# Reading an antibody interface with DrrA

The starting design is an antibody Fv modelled against a mostly helical patch of the Streptococcus daunorubicin resistance ATP-binding protein DrrA. Every structure and binding outcome here is a prediction drawn from a computed model, not a measurement.

Target, possibly a single domain: MKTLSFELLPGQSHLVSHYEGLPDMTIDRQGNSLNIEFDSSCYQSADIIKQTLSDFEIRDLKMMDTDIEDIIRRFYRKEL

Starting design: VH: EVQLQQSGAELVKAGASVKLSCPASGLDFELQDAHWVKQRPEQGLEWIGRINPLFGSTKFDPKFQGKATITADTSSNTAYLQLSSLTSEDTAVYYCARAERFILKYWGQGTTLTVSS VL: DIQMTQSSSSFSVSLGDRVTITCKATEDIYDVLAWYQQKPGSAPRLLISGASNLETGVPSRFSGSGSGKDYTLSITSLQTEDVATYYCQQHKKDPLTFGGGTKLEIK

Binder residues carry HC (heavy chain) or LC (light chain), and unprefixed residues belong to the target. Numbering runs sequentially along each chain, without an antibody scheme.

HC Phe55 in CDR-H2 sits among target Tyr19, Leu22, Tyr43, Asp47, Ile48 and Gln51. In CDR-H3, HC Phe102 lies against His14, Leu15 and His18, while HC Arg101 forms a salt bridge with Glu57. LC Val32 rests on Ser13 and His14. Each round changes the incumbent, the best design so far.

## HC Leu54Asn + LC Tyr30Ser

Is binding lost with HC Leu54Asn + LC Tyr30Ser? No, it's predicted to be preserved. HC position 54 trades packing against Asp47 for a hydrogen bond to Gln51, and LC position 30 grazes Gly11 instead of Ser13. The exchanges appear to balance, and the starting design stays.

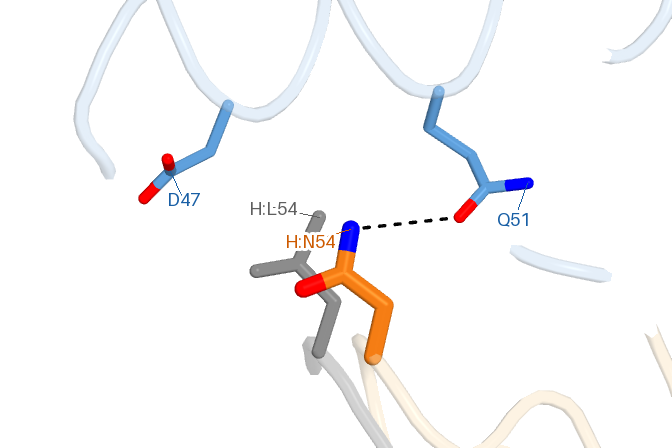
HC Leu54Asn beside target Asp47 and Gln51, with the old side chain gray, the new one orange and the target blue. Each close-up shows one of several predicted models, with close polar atoms joined by dashes; a bond that most other predictions lack is treated as absent in the text.

## HC Leu54Ala + HC Phe55Arg

Would HC Leu54Ala + HC Phe55Arg make the binder better? Probably not; it looks far worse, and the pair is dropped. The variant cannot be placed reliably, so its contacts are unknown. Putting a charge where HC Phe55 meets Tyr19, Leu22 and Ile48 is a plausible cause, though HC Leu54, which lies against Asp47, is shortened too.

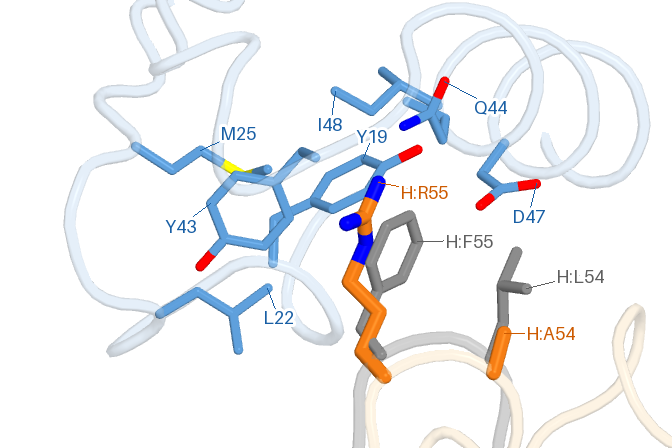
HC Leu54Ala + HC Phe55Arg laid onto the earlier pose, near target Tyr19, Leu22, Tyr43 and Asp47.

## HC Leu54Asn + LC Asp31Asn + LC Lys92Phe + LC Lys93Glu

Do these four changes compromise binding? No, the variant is predicted to match the incumbent, which stays. HC Asn54 again bonds to Gln51, and LC Phe92 lies against His14, where lysine only skims Ser13 and Leu15. LC Asn31 and LC Glu93 make no lasting contact.

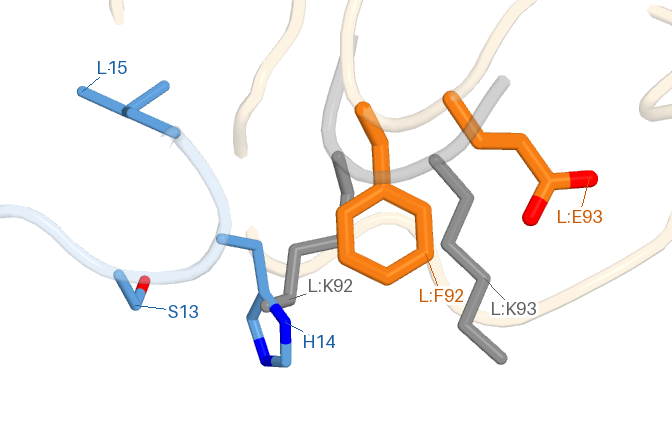
LC Lys92Phe + LC Lys93Glu near target Ser13, His14 and Leu15.

## LC Tyr30Ser

Is LC Tyr30Ser alone an upgrade? No, it's a predicted sideways move and is not kept. Tyrosine and serine both merely brush Ser13, so the ring seems to contribute little in this pose.

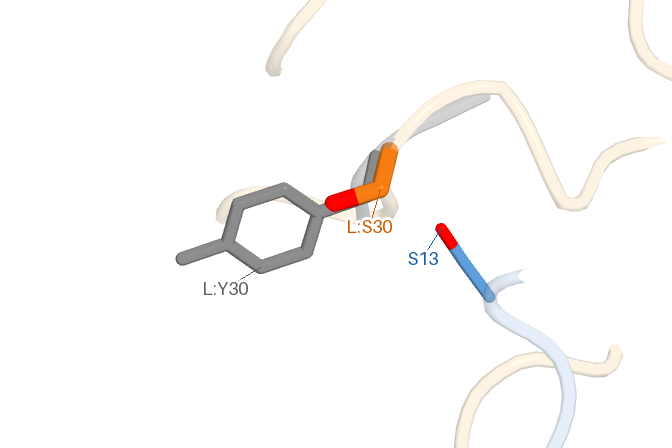
LC Tyr30Ser beside target Ser13.

## LC Lys92Leu

Is binding lost with LC Lys92Leu? No, a gain is predicted, and this becomes the incumbent. Where lysine skims the surface, leucine in CDR-L3 packs against Leu15 and forms a hydrogen bond with it, backbone to backbone. HC Arg50 loses its bond to Ser17. A branched, nonpolar side chain probably helps the loop settle onto Leu15, a contact the earlier phenylalanine does not make.

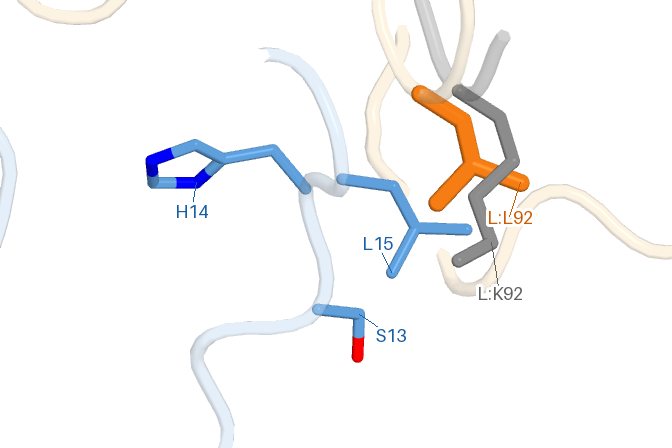
LC Lys92Leu with target Ser13, His14 and Leu15.

## HC Leu31Asp + HC Asp33Glu + HC Phe55Ala + LC Leu92Thr

Would this set make the binder better? Probably not; it looks far worse and is discarded. No dependable pose emerges. All four replaced residues touch the target, so the blame cannot be assigned. Removing the HC Phe55 ring may leave a cavity, while aspartate and threonine are probably poor substitutes for leucines that pack against Lys50, Gln51 and Leu15.

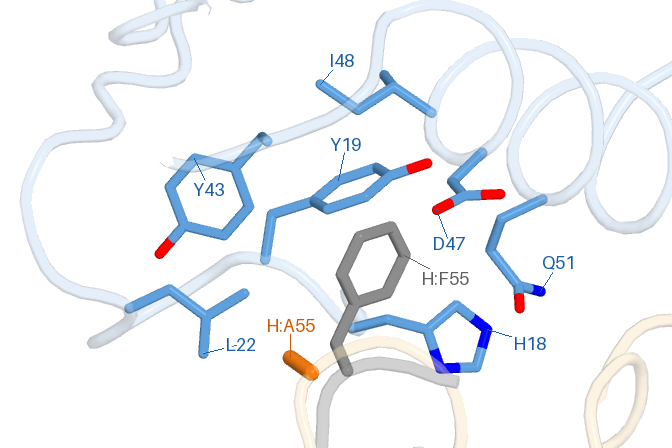
HC Phe55Ala laid onto the earlier pose, among target Tyr19, Leu22, Tyr43 and Ile48.

## LC Leu96Tyr

Does LC Leu96Tyr compromise binding relative to the incumbent? No, it's a predicted improvement and is carried forward. Leucine at this CDR-L3 position hardly reaches Val16, whereas tyrosine packs against His18. The pose shifts: HC Phe102 gains Tyr19, HC Lys59 bonds to the Glu20 backbone, and HC Asp33 leaves His18. Both the new ring contact and the repositioning may help.

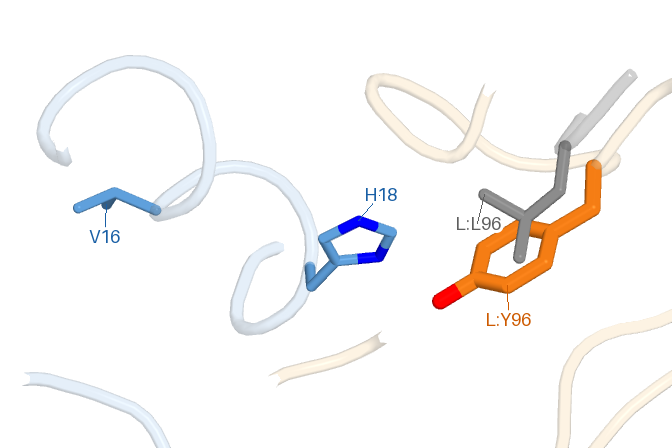
LC Leu96Tyr near target Val16 and His18.

## HC Phe55Arg

Is HC Phe55Arg alone an upgrade? No, it's a large predicted downgrade, and phenylalanine stays. In the incumbent its ring meets Tyr43, Asp47, Ile48 and Gln51; with arginine, the model finds no trustworthy placement. This single change isolates the position and suggests that the partly hydrophobic pocket suits a rigid ring much better than a flexible, charged chain, even with Asp47 nearby.

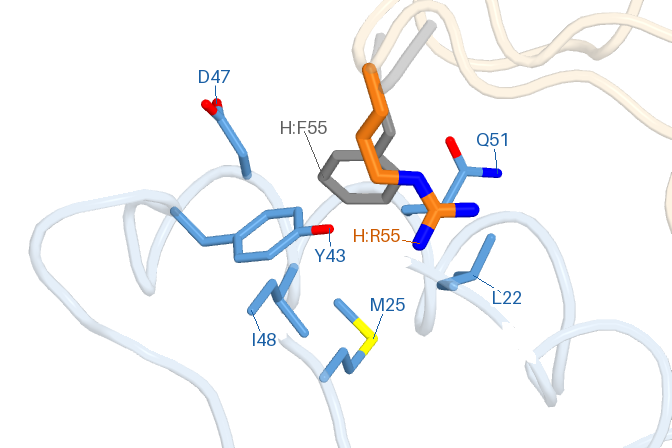
HC Phe55Arg laid onto the earlier pose, near target Tyr43, Asp47, Ile48 and Gln51.

## HC Phe102Leu + LC Tyr30Phe + LC Val32Tyr + LC Leu92Pro

Is binding lost with this combination? Yes, predicted binding declines sharply, and the incumbent stays. HC Phe102 spans Leu15, His18, Tyr19, Asp55 and Phe56, but leucine keeps only Leu15. LC Pro92, which lacks a backbone NH and restricts the loop, loses the hydrogen bond to Ser17. LC Phe30 retains His14, and LC Tyr32 adds a bond to the Gly11 backbone. The leucine and proline are the likeliest culprits, though neither is tested alone.

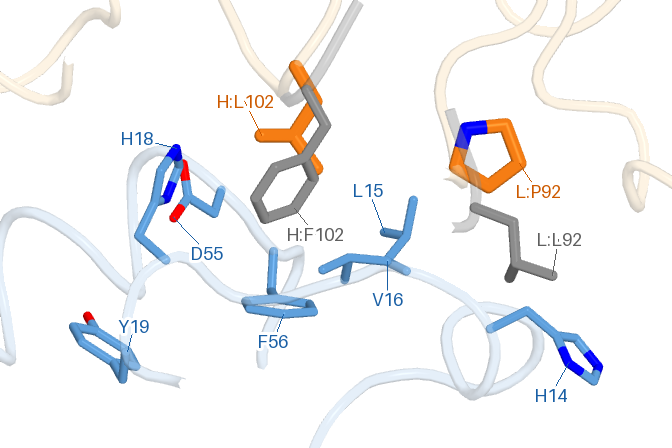
HC Phe102Leu + LC Leu92Pro with target His14, Leu15, His18, Tyr19 and Phe56.

## LC His91Lys

Would LC His91Lys make the binder better? Probably not; it looks far worse, so histidine stays. The backbone hydrogen bond from this CDR-L3 position to His18 disappears, and lysine finds no stable partner. The pose shifts, parting HC Phe102 from Tyr19 and LC Tyr30 from His14. The side chain apparently helps position the binder, even though its backbone makes the bond.

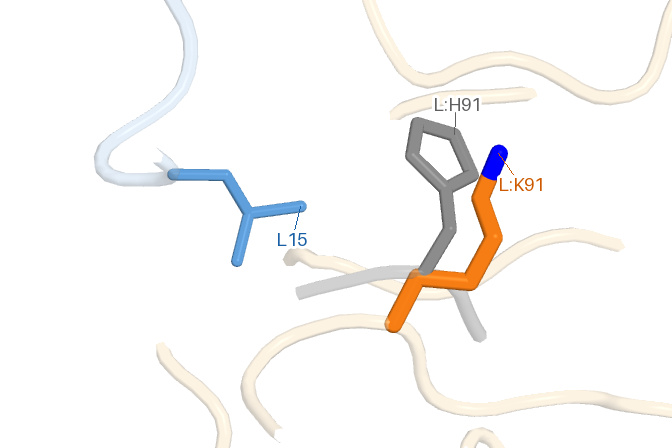
LC His91Lys beside target Leu15.

## HC Gln32His + HC Asp33Arg + HC Gly56Arg + LC His91Tyr

Do these changes compromise binding? No, they bring a predicted improvement, and all four are carried forward. LC Tyr91 keeps the backbone bond to His18 and adds packing against Leu15. In CDR-H1, HC Arg33 forms a salt bridge with Asp55, where aspartate has no lasting partner. HC His32 and HC Arg56 do not engage the target. Elsewhere HC Glu30 pairs with Lys50, while HC Leu31 leaves Gln51 and Ser54. The gain belongs to the set as a whole.

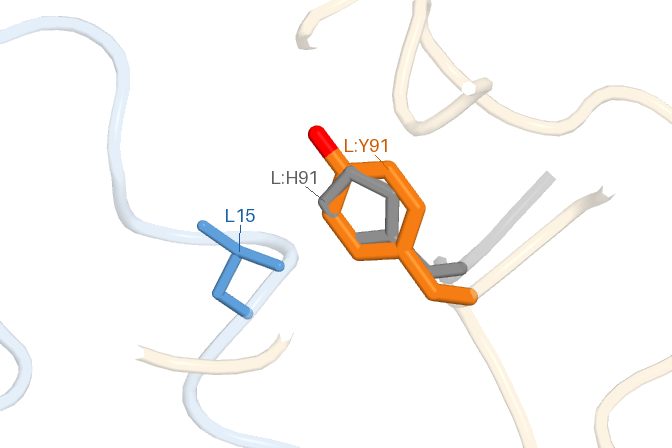
LC His91Tyr beside target Leu15.

## HC Arg33Glu

Is HC Arg33Glu an upgrade over the incumbent? No, it's a predicted sideways move, and arginine stays. Reversing the charge removes the Asp55 salt bridge and adds no contact, so that bridge seems dispensable. LC Tyr91 thus becomes a likelier, though unproven, source of the previous gain.

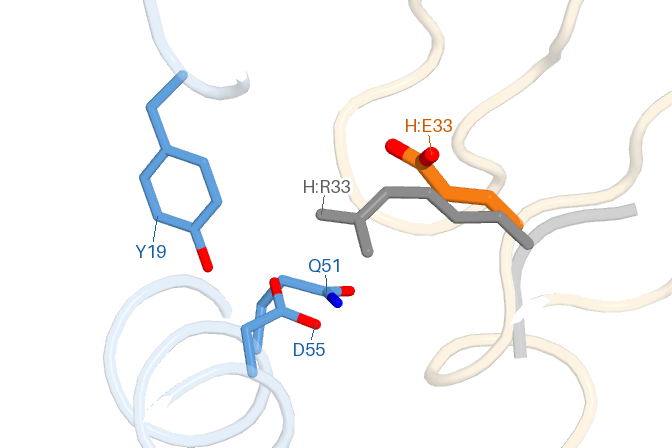
HC Arg33Glu near target Tyr19, Gln51 and Asp55.

## HC Arg33Trp + HC Asn52Ser

Is binding lost with HC Arg33Trp + HC Asn52Ser? No, a gain is predicted, and both join the incumbent. Tryptophan gives up the salt bridge and lays its broad ring against His18 and Tyr19. Serine drops the asparagine's hydrogen bond to Gln51. HC Leu31 regains Gln51 and Ser54, while HC Phe55 leaves Asp47 and Ile48. Aromatic packing plausibly outweighs the losses, and the smaller serine may make room, but the two effects are not separated.

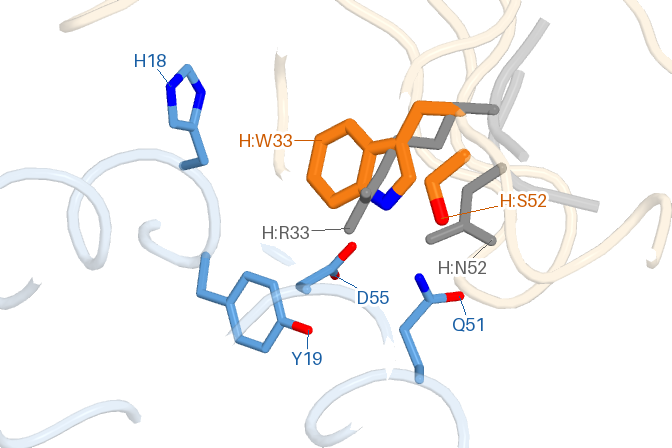
HC Arg33Trp + HC Asn52Ser with target His18, Tyr19, Gln51 and Asp55.

## HC Leu31Ser + LC Lys93Arg

Would HC Leu31Ser + LC Lys93Arg make the binder better? Probably not; it looks unchanged, and neither is kept. Serine still touches Lys50 and Gln51 and swaps packing against Ser54 for a backbone hydrogen bond. LC position 93 remains peripheral. HC Trp33 loses His18 and Tyr19, but HC Arg50 engages His18, perhaps compensating.

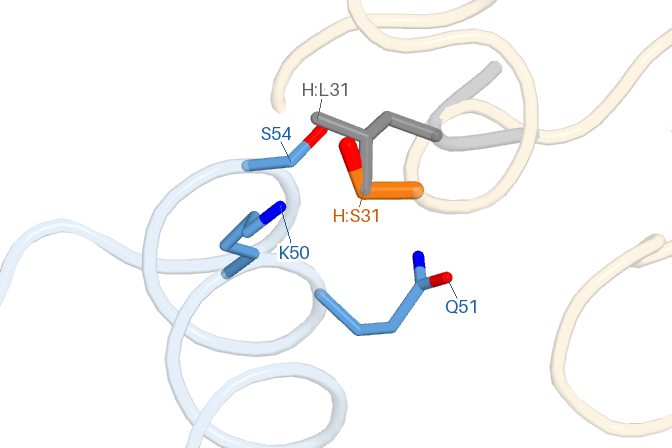
HC Leu31Ser near target Lys50, Gln51 and Ser54.

## HC Trp33Pro + LC Tyr96Leu

Does HC Trp33Pro + LC Tyr96Leu compromise binding? Yes, it's predicted to, and the incumbent stays. Proline only grazes Gln51 where tryptophan covers His18 and Tyr19, and leucine scarcely reaches His18. Stripping two rings from around that histidine probably explains the decline, although their shares are unknown.

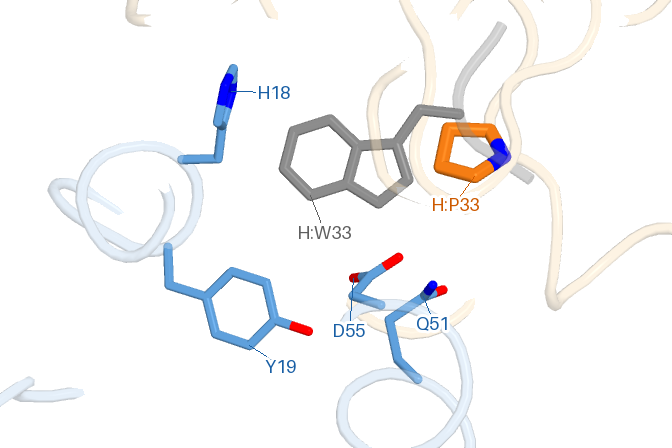
HC Trp33Pro with target His18, Tyr19, Gln51 and Asp55.

## HC Phe55Trp + HC Arg101Asn + LC Tyr30His + LC Lys93Arg

Is this set an upgrade for binding? No, it's a predicted downgrade and is dropped. HC Trp55 keeps the phenylalanine's partners and adds Ile48. HC Asn101 exchanges the Glu57 salt bridge and nearby packing for bonds to the Ser54 and Asp55 backbones. Both LC positions keep their contacts, although LC Val32 leaves Leu15. Losing a long, positive side chain beside acidic residues may be the cost, but tryptophan's bulk could also matter.

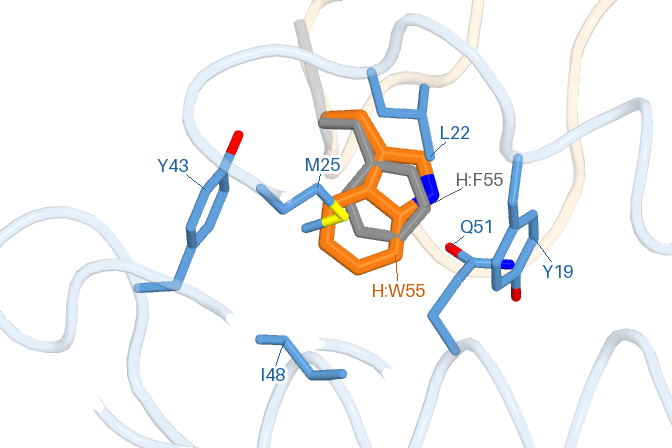
HC Phe55Trp among target Tyr19, Leu22, Met25, Tyr43 and Ile48.

## HC Leu31Arg + LC Val32Phe + LC Tyr91Lys + LC Leu92Phe

Is binding lost with these four changes? Yes, predicted binding falls steeply, and none is kept. LC Lys91 loses the His18 bond and most contact with Leu15. LC Phe92 bonds through its backbone to His14 instead of Ser17 and His18. HC Arg31 and LC Phe32 both remain against the target. Disruption of CDR-L3 is the likely cause, echoing the result for lysine alone at LC position 91.

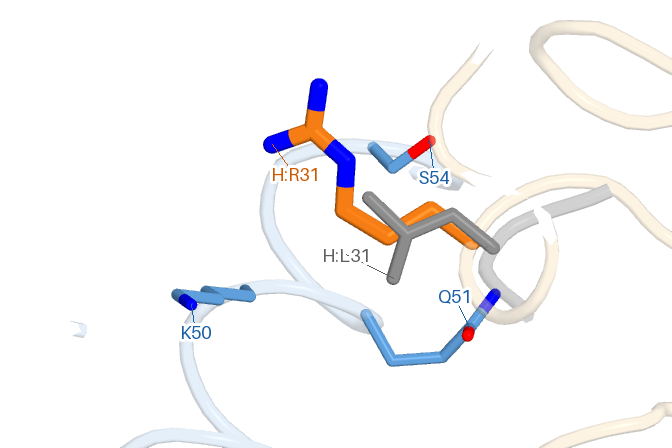
HC Leu31Arg near target Lys50, Gln51 and Ser54.

## HC Leu54Arg

Would HC Leu54Arg make the binder better? Probably not; it looks unchanged, so leucine stays. Arginine keeps the packing against Asp47 and Gln51, adding a salt bridge to the first and a hydrogen bond to the second. Repulsion from nearby Lys50 and the cost of shedding water may cancel those additions.

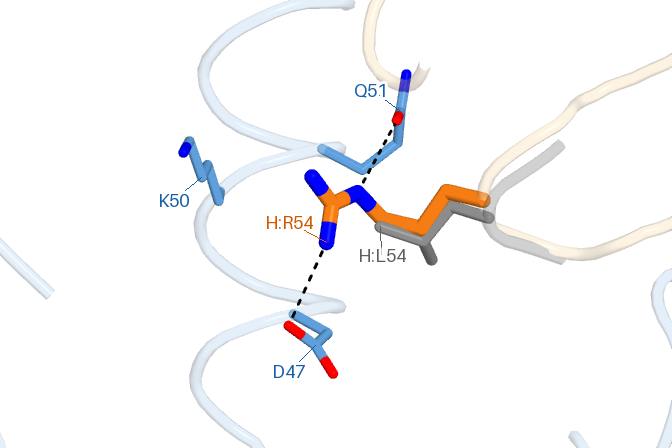
HC Leu54Arg with target Asp47, Lys50 and Gln51.

## The resulting design

The best design overall comes from the HC Arg33Trp + HC Asn52Ser round. Its interface is modelled with confidence, and its predicted binding is far better than the starting design's.

Final design: VH: EVQLQQSGAELVKAGASVKLSCPASGLDFELHWAHWVKQRPEQGLEWIGRISPLFRSTKFDPKFQGKATITADTSSNTAYLQLSSLTSEDTAVYYCARAERFILKYWGQGTTLTVSS VL: DIQMTQSSSSFSVSLGDRVTITCKATEDIYDVLAWYQQKPGSAPRLLISGASNLETGVPSRFSGSGSGKDYTLSITSLQTEDVATYYCQQYLKDPYTFGGGTKLEIK

Relative to the start, it carries HC Gln32His + HC Asp33Trp + HC Asn52Ser + HC Gly56Arg + LC His91Tyr + LC Lys92Leu + LC Leu96Tyr.

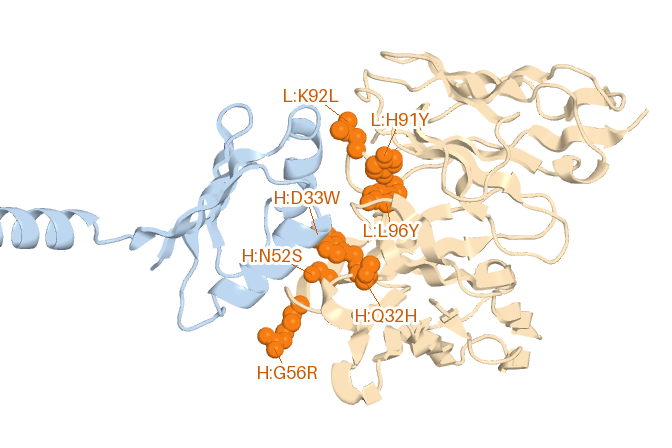
The whole final complex, target pale blue and binder pale orange, with side chains that differ from the start as orange spheres.

## What this target wants from a binder

The predictions favor aromatic and nonpolar packing around target Leu15, His18 and Tyr19. HC Phe55 occupies the pocket lined by Tyr19, Leu22, Met25 and Tyr43, while HC Phe102 reaches from Leu15 to Phe56. His18 is best served by rings, from LC Tyr96 and HC Trp33, the latter favored together with HC Ser52. In CDR-L3, tyrosine at LC 91 and leucine at LC 92 combine packing with backbone hydrogen bonds.

Salt bridges from HC 33 or HC 54 bring no clear predicted benefit, although the one from HC Arg101 to Glu57 may be worth keeping. HC 54 tolerates polar replacements, as does LC 30 in the starting pose.

The clearest things to avoid are arginine at HC 55 and lysine at LC 91, each very costly alone in the models. With less certainty, the combined changes also argue against shrinking HC Phe55 or HC Phe102, and against proline at HC 33 or LC 92.